The target is the N-terminal domain-containing protein of the DjlA co-chaperone type from Alphaproteobacteria. Its binding site is a largely helical surface of hydrophobic side chains and acidic groups, faced here by a two-helix, 65-residue minibinder. Every structure and binding outcome described here is computed, not measured.

Target sequence: MSKNKSKENAVIEFLKNWVSSDNPHPHEQDDNLVEAVSALLLEAAMIDGQIDSAEIEQTKHAICSFFDISEAQATQTIQKLSEDAGHKHEFHSLTKQIRESCDYEERIYILSMLWQIVLADDEIDQLESNLMRRLSGLLFVSDVDSGKAKQQARTRLA

Starting binder: MSDDERELRKLIIYAAVMAALAAIGIRKAIRRGDPELRERIIEIAREQFREMLRRFRERLRRRRR

Here is the predicted structure of the unmutated complex.
Amino acid sequence: MSKNKSKENAVIEFLKNWVSSDNPHPHEQDDNLVEAVSALLLEAAMIDGQIDSAEIEQTKHAICSFFDISEAQATQTIQKLSEDAGHKHEFHSLTKQIRESCDYEERIYILSMLWQIVLADDEIDQLESNLMRRLSGLLFVSDVDSGKAKQQARTRLA
Amino acid sequence: MSDDERELRKLIIYAAVMAALAAIGIRKAIRRGDPELRERIIEIAREQFREMLRRFRERLRRRRR
Repeated sequence: MSKNKSKENAVIEFLKNWVSSDNPHPHEQDDNLVEAVSALLLEAAMIDGQIDSAEIEQTKHAICSFFDISEAQATQTIQKLSEDAGHKHEFHSLTKQIRESCDYEERIYILSMLWQIVLADDEIDQLESNLMRRLSGLLFVSDVDSGKAKQQARTRLA
Repeated sequence: MSDDERELRKLIIYAAVMAALAAIGIRKAIRRGDPELRERIIEIAREQFREMLRRFRERLRRRRR
């Protein structure tokens, strides 16, 4: 992190350490990943371009719990994202990169892996439903194939 | 520019989406008072990311010149 390596290498090393560690929570700080996740959570929580204060607080709590960072740090990140006009297009930029880099079968595979997280219990949260619906649409995956990916995920979890 | 750079960007983007979904699920588990659900979501996300890292490394090998 401190050696002026490309930030891309730092992100890979952070994620590699997370999946290999005994600690299930990410414990190394990577501001780019925290910002990206926070932007996606905020966009998923929006309803008609609006987000109320209760959803902001729940988003902050989720960020803190997932990254093991302070509430002050999460607040600072959310405030920074709210002031950046380009932020509200971040979700489209991310999914465009996936569309351009992955063929149709890879995009379906990605959706099935994401459905496994959503289906960890029997109940789908409204935010989860919103995010999955937007992702499928932005990845140009048909409703039929998204439904098959969902069923594939249920089978893998059973 | 670089094919390796493109593959790295895909990994970062997908990790962010997976982490966001896991965080939303954790929020749900907290609201329900269900710590077992929280731990299950974390483990699912870790296993999926481990698989993505494996596939990323395989793609880098195939694209090397």

Each step changes the incumbent, the best binder so far, and its changes carry forward only if the variant takes over.

In helix 1, binder Ala22 grazes target Phe66 and Ile117, while binder Ala23 rests on target Leu41 and Ala62. Is the A22V, A23D variant predicted to bind more tightly or more loosely than the start?

More loosely, and it cannot be placed reliably. Burying aspartate's charge against nonpolar residues may be costly, though the valine could share the blame.

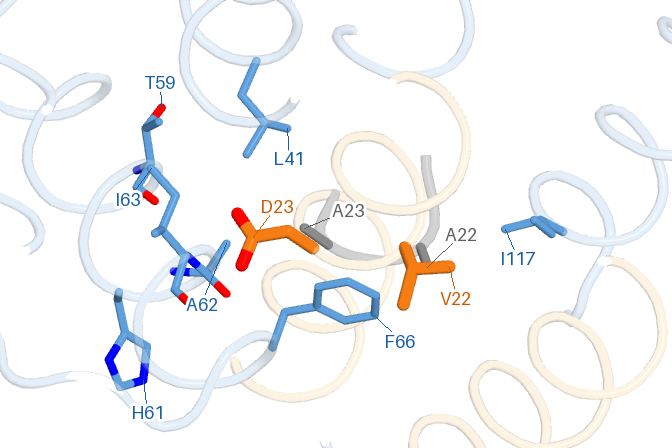
A22V and A23D are overlaid on the earlier pose near target Leu41, Ala62 and Phe66, with old side chains gray, new ones orange and target residues blue. Here and below, any dashes link polar atoms that lie close in one sampled model; a bond that most other predictions lack is treated as absent in the text.

Is there any binding benefit from A23G alone, which removes the methyl lying against target Leu41 and Ala62?

Yes, a predicted benefit, making this the incumbent. Glycine only brushes the target, but binder Ala22 now meets target Phe66, and binder Ile26 meets target Ser65. Losing the methyl probably lets the helix settle closer.

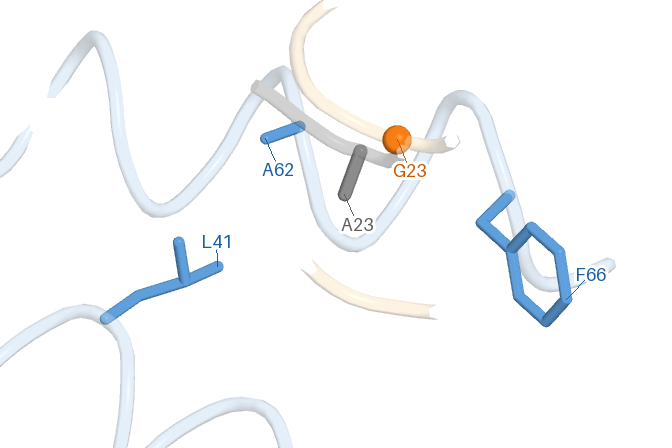
A23G is shown with target Leu41, Ala62 and Phe66.

Binder Ile12 touches target Glu8 and Val11, and binder Arg46, in helix 2, hydrogen-bonds to the backbone of target Trp18 and Ser21. With I12L and R46A, does the binder become less sticky?

Yes, it is predicted to be less sticky, with no dependable pose. Alanine cannot make arginine's hydrogen bonds, a plausible cost, but neither change is tested alone.

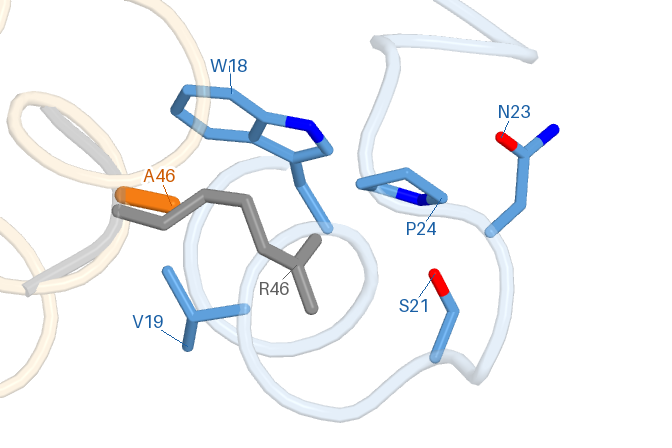
R46A is overlaid on the earlier pose beside target Trp18, Val19 and Ser21.

Binder Met18 lies on target Ile117, while binder Gln48 touches target Met113 and hydrogen-bonds to Gln116. Do M18V and Q48N leave affinity intact?

Predicted affinity actually rises, and both changes stay. Val18 keeps the Ile117 contact, and Asn48 lies against Met113, hydrogen-bonding to its backbone. Together, the shorter side chains may fit this target helix more snugly.

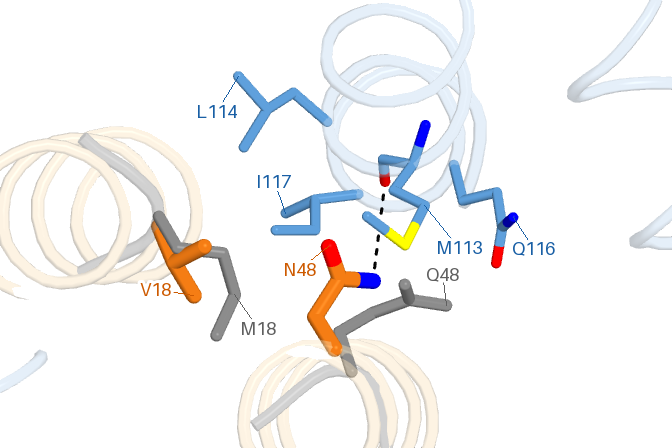
M18V and Q48N are shown with target Met113, Gln116 and Ile117.

Binder Val18 and Ala19 contact target Ile117 and Phe66, respectively. Is the V18W, A19M variant a tighter or a looser binder than the incumbent?

Far looser, by prediction, and its placement is uncertain. Two enlarged neighbors probably overcrowd this face of helix 1.

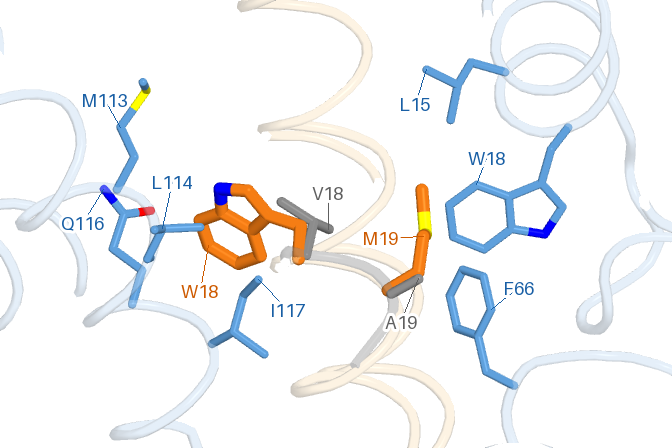
V18W and A19M are overlaid on the earlier pose near target Phe66 and Ile117.

Binder Val17 sits among target Leu40, Leu114 and Leu135. Does binding gain anything from V17L?

Yes, a gain is predicted, and Leu17 joins the incumbent. It touches the same leucines, so the contacts alone do not explain the result, though its extra carbon may fill the space better.

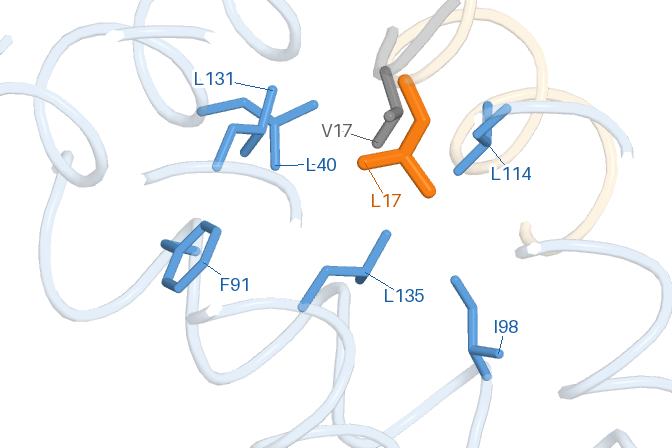
V17L is shown among target Leu40, Leu114 and Leu135.

Binder Leu21 nestles against target Leu114, Ile117, Val118, Glu128 and Leu131, while binder Gly25 skims Glu128. Do L21A and G25F make the binder less sticky?

Yes, much less sticky in the model. Ala21 retains only Ile117, and Phe25 reaches Ile117, Val118 and Glu128. A ring one turn along apparently cannot replace leucine's hydrophobic packing.

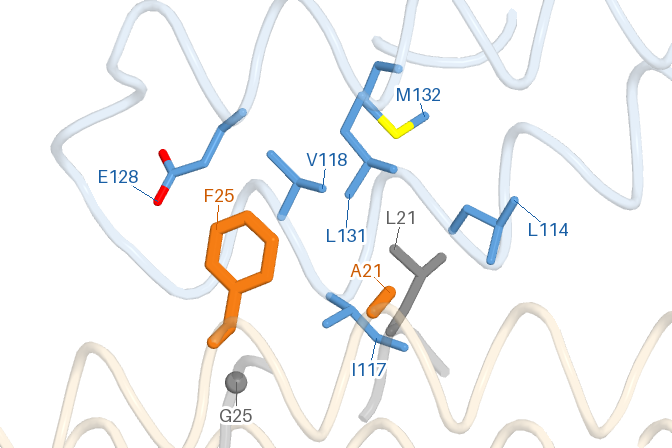
L21A and G25F are shown with target Leu114, Ile117, Val118 and Glu128.

Does A19K, replacing the alanine against target Phe66, preserve affinity?

No, predicted affinity drops. The binder shifts, Lys19 meets target Ala44 and Leu81, and contacts with target Glu8, Val11 and Ile12 disappear. A long, charged side chain seems ill suited to alanine's nonpolar niche.

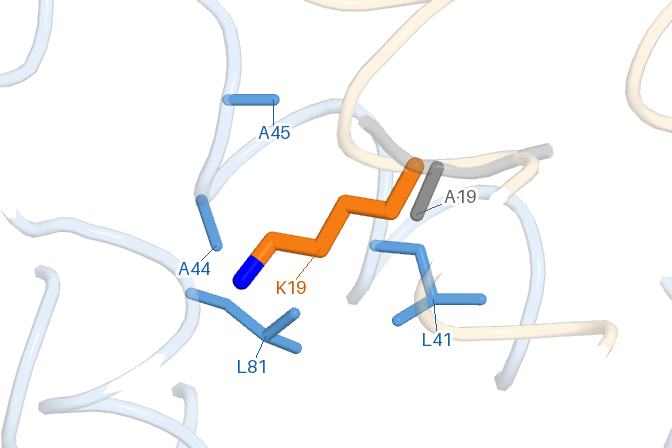
A19K is shown near target Ala44 and Leu81, with the old binder overlaid on the new pose.

Binder Ile26 touches target Ser65, and binder Asn48 touches target Met113. Do I26L and N48Y tighten or loosen binding?

They are predicted to loosen it greatly, and no trustworthy pose emerges. Tyrosine may be too bulky beside Met113, although its effect cannot be separated from the leucine's.

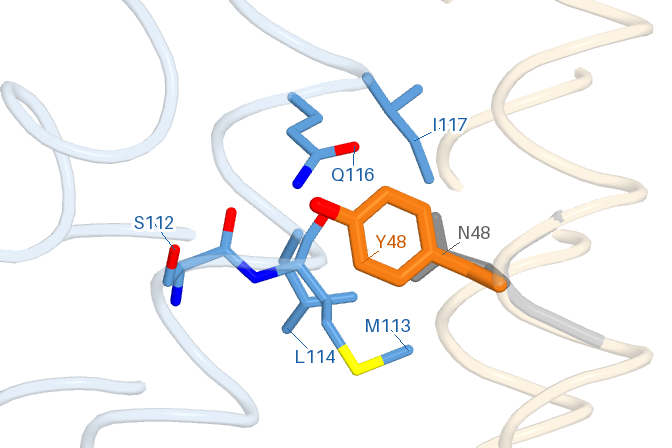
N48Y is overlaid on the earlier pose near target Met113, Gln116 and Ile117.

Binder Arg46 still bonds to the backbone of target Trp18 and Ser21, and binder Phe56 rests on target Ile12. Is there any benefit from R46D with F56Y?

None: the pair is a predicted liability. Neither new residue holds a steady contact, and the binder shifts. Aspartate cannot donate hydrogen bonds as arginine does, and tyrosine's hydroxyl may disturb a nonpolar contact.

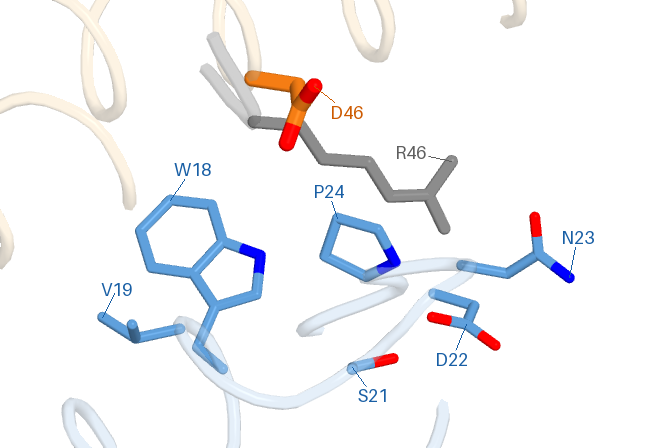
R46D is shown with target Trp18, Val19 and Ser21.

Binder Ala22 meets target Phe66, while binder Ile44 lies against target Gln116, Ile117 and Leu157. With A22G and I44K, is the binder less sticky?

Yes, it is expected to be far less sticky, and its position is unresolved. Lysine brings charge to a mostly hydrophobic patch, and glycine removes packing and can weaken a helix; either could be responsible.

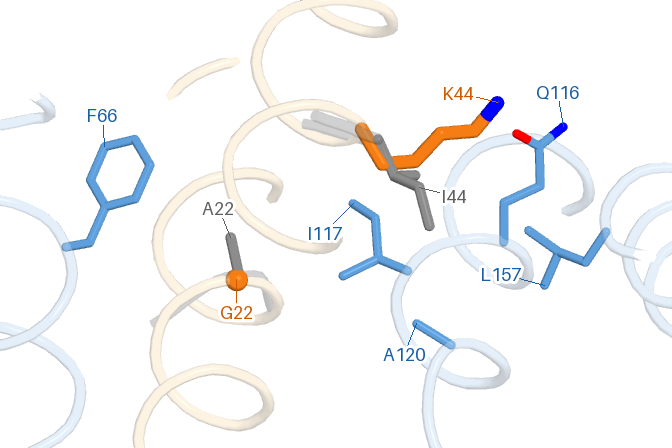
A22G and I44K are overlaid on the earlier pose near target Phe66, Ile117 and Leu157.

Binder Arg38 has no stable target contact, whereas binder Arg55 leans on target Tyr109. Does affinity hold up under R38G and R55E?

No, computed affinity falls. Glu55 hardly reaches Tyr109, although binder Glu51 gains a salt bridge to target Arg156. Weaker packing, or a glycine loosening helix 2, may outweigh that gain.

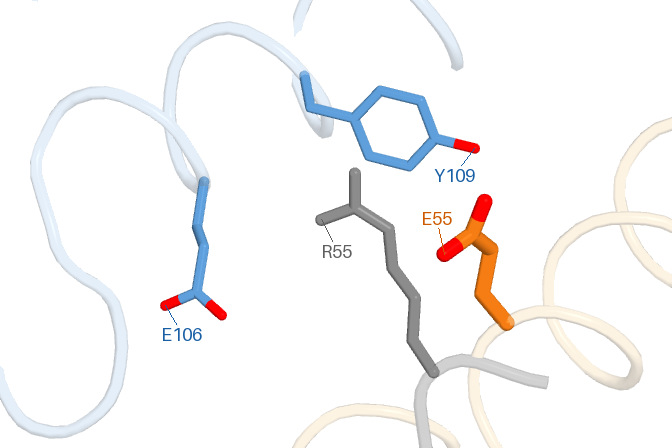
R55E is shown with target Glu106 and Tyr109.

Binder Leu8 contacts target Glu8 and Ile12, and binder Asn48 sits on target Met113. Is the L8K, N48M variant tighter or looser than the incumbent?

Much looser, by prediction. Lys8 loses target Ile12, while Met48 spreads over target Met113, Leu114 and Ile117, and helix 2 loses contacts with target Tyr109 and Leu157. The longer methionine may displace its neighbors, though the lysine could also matter.

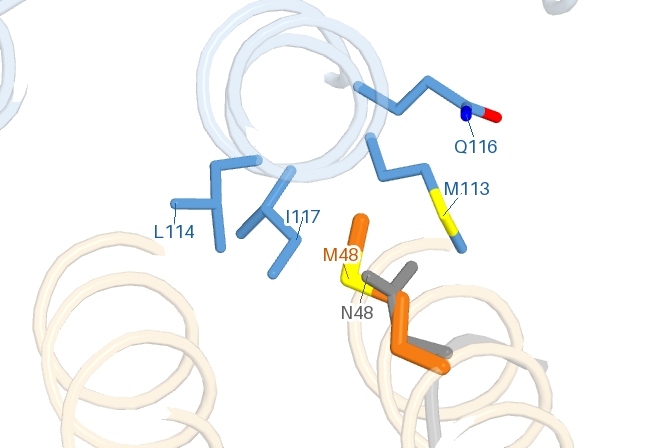
N48M is shown with target Met113, Leu114 and Ile117.

Binder Arg32 forms salt bridges with target Asp121 and Glu123, and binder Arg50 touches target Val19. Do R32Q and R50F help binding?

No, they are a large predicted liability. The pose moves, Gln32 only grazes Asp121, and Phe50 finds no steady partner. Losing charge pairing with the acidic loop probably contributes.

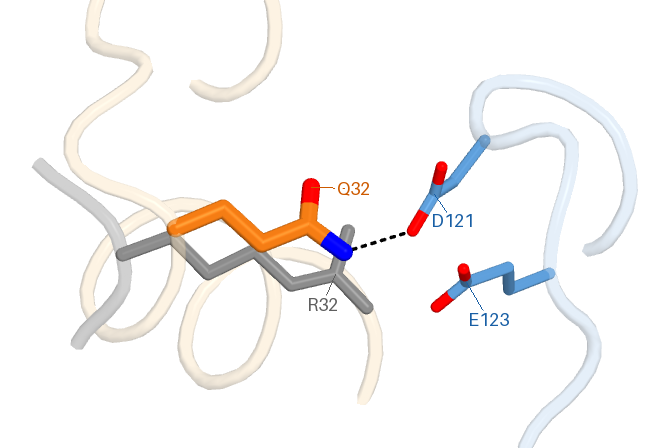
R32Q is shown near target Asp121 and Glu123, with the old binder overlaid on the new pose.

Binder Leu17 sits among target Leu40, Leu114 and Leu135, and binder Ala19 against target Phe66. Do L17M and A19W reduce stickiness?

Yes, modelled binding weakens sharply. In a shifted pose, Met17 meets target Ile98 and Leu114, while Trp19 scarcely touches the target. Every larger residue tried at binder position 19 accompanies a loss, suggesting limited room.

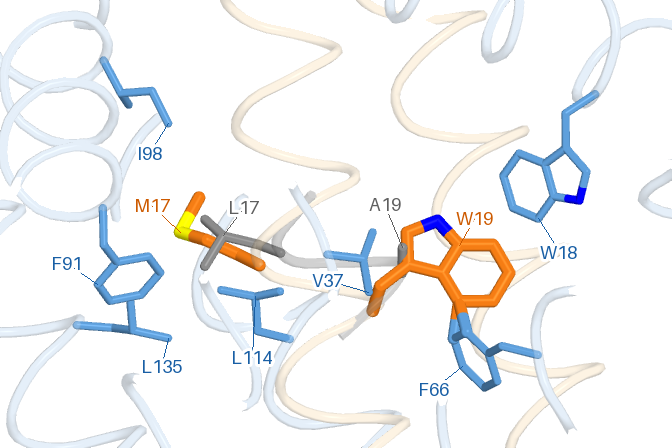
L17M and A19W are shown with target Trp18, Phe66, Ile98 and Leu114.

Binder Ile24 contacts target Leu41, Asp125, Leu127 and Glu128, while binder Ile41 brushes target Ile117 and Ala120. Do I24M and I41L leave affinity intact?

No, predicted affinity declines. Binder Leu41 packs more fully on Ile117 and Ala120, but Met24 keeps only Leu127 and Glu128. Flexible methionine may fill that spot less well than branched isoleucine.

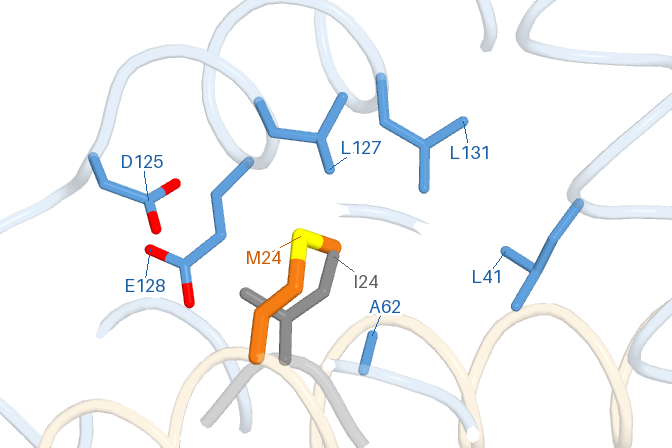
I24M is shown with target Leu41, Asp125, Leu127 and Glu128.

Binder Tyr14 rests on target Ile110, and binder Ala20 on target Leu41. Is the Y14M, A20R variant a tighter or a looser binder?

Tighter, by prediction, and it becomes the incumbent in a different pose. Met14 touches target Cys102 and Ile110, and Arg20 lies on target Phe91 and Leu94. Arginine's long stem and flat tip may suit that surface, but neither change can be credited alone.

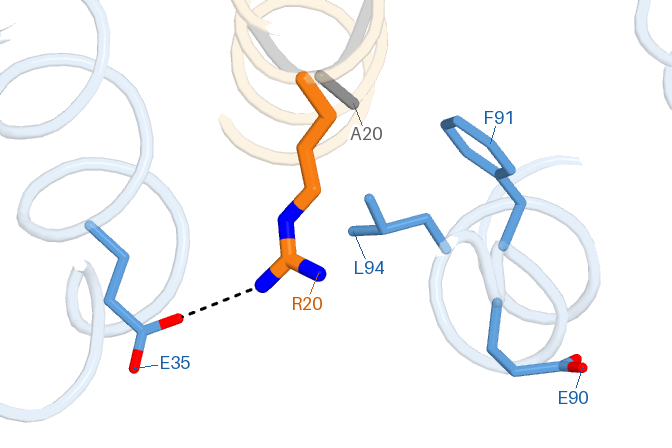
A20R is shown near target Phe91 and Leu94, with the old binder overlaid on the new pose.

This design, carrying Y14M, V17L, M18V, A20R, A23G and Q48N, is the best overall. It is predicted to bind far better than the start, and its interface is modelled with confidence.

Final binder: MSDDERELRKLIIMAALVARLAGIGIRKAIRRGDPELRERIIEIARENFREMLRRFRERLRRRRR

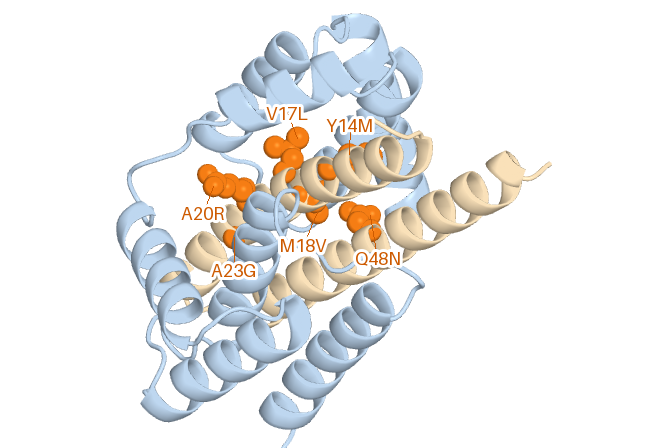
The final complex shows the target in pale blue and the binder in pale orange, with side chains that differ from the start as orange spheres.

The predictions favor a hydrophobic face on helix 1. Binder Ile13, Met14, Leu17 and Leu21 cover target Phe91, Leu94, Ile98, Ile110, Leu114 and Ile117, with binder Arg20 alongside. Against the target helix bearing Met113 and Ile117, they favor the binder's compact Val18 and Asn48 and nonpolar Ile44. At the edges, positive side chains meet acidic ones: binder Lys28 and Arg32 pair with the loop around target Asp121, and binder Lys10 and Arg59 with target Glu106.

Leucine at binder position 17 and glycine at 23 have the most direct support, each tested alone. The predictions disfavor bulk at binder positions 18, 19 and 48, charge at 19, 23 and 44, and loss of Leu21, Arg32 or Arg46. Most of those warnings come from paired changes, and all precede the final pose, in which positions 19, 23 and 46 no longer carry the interface.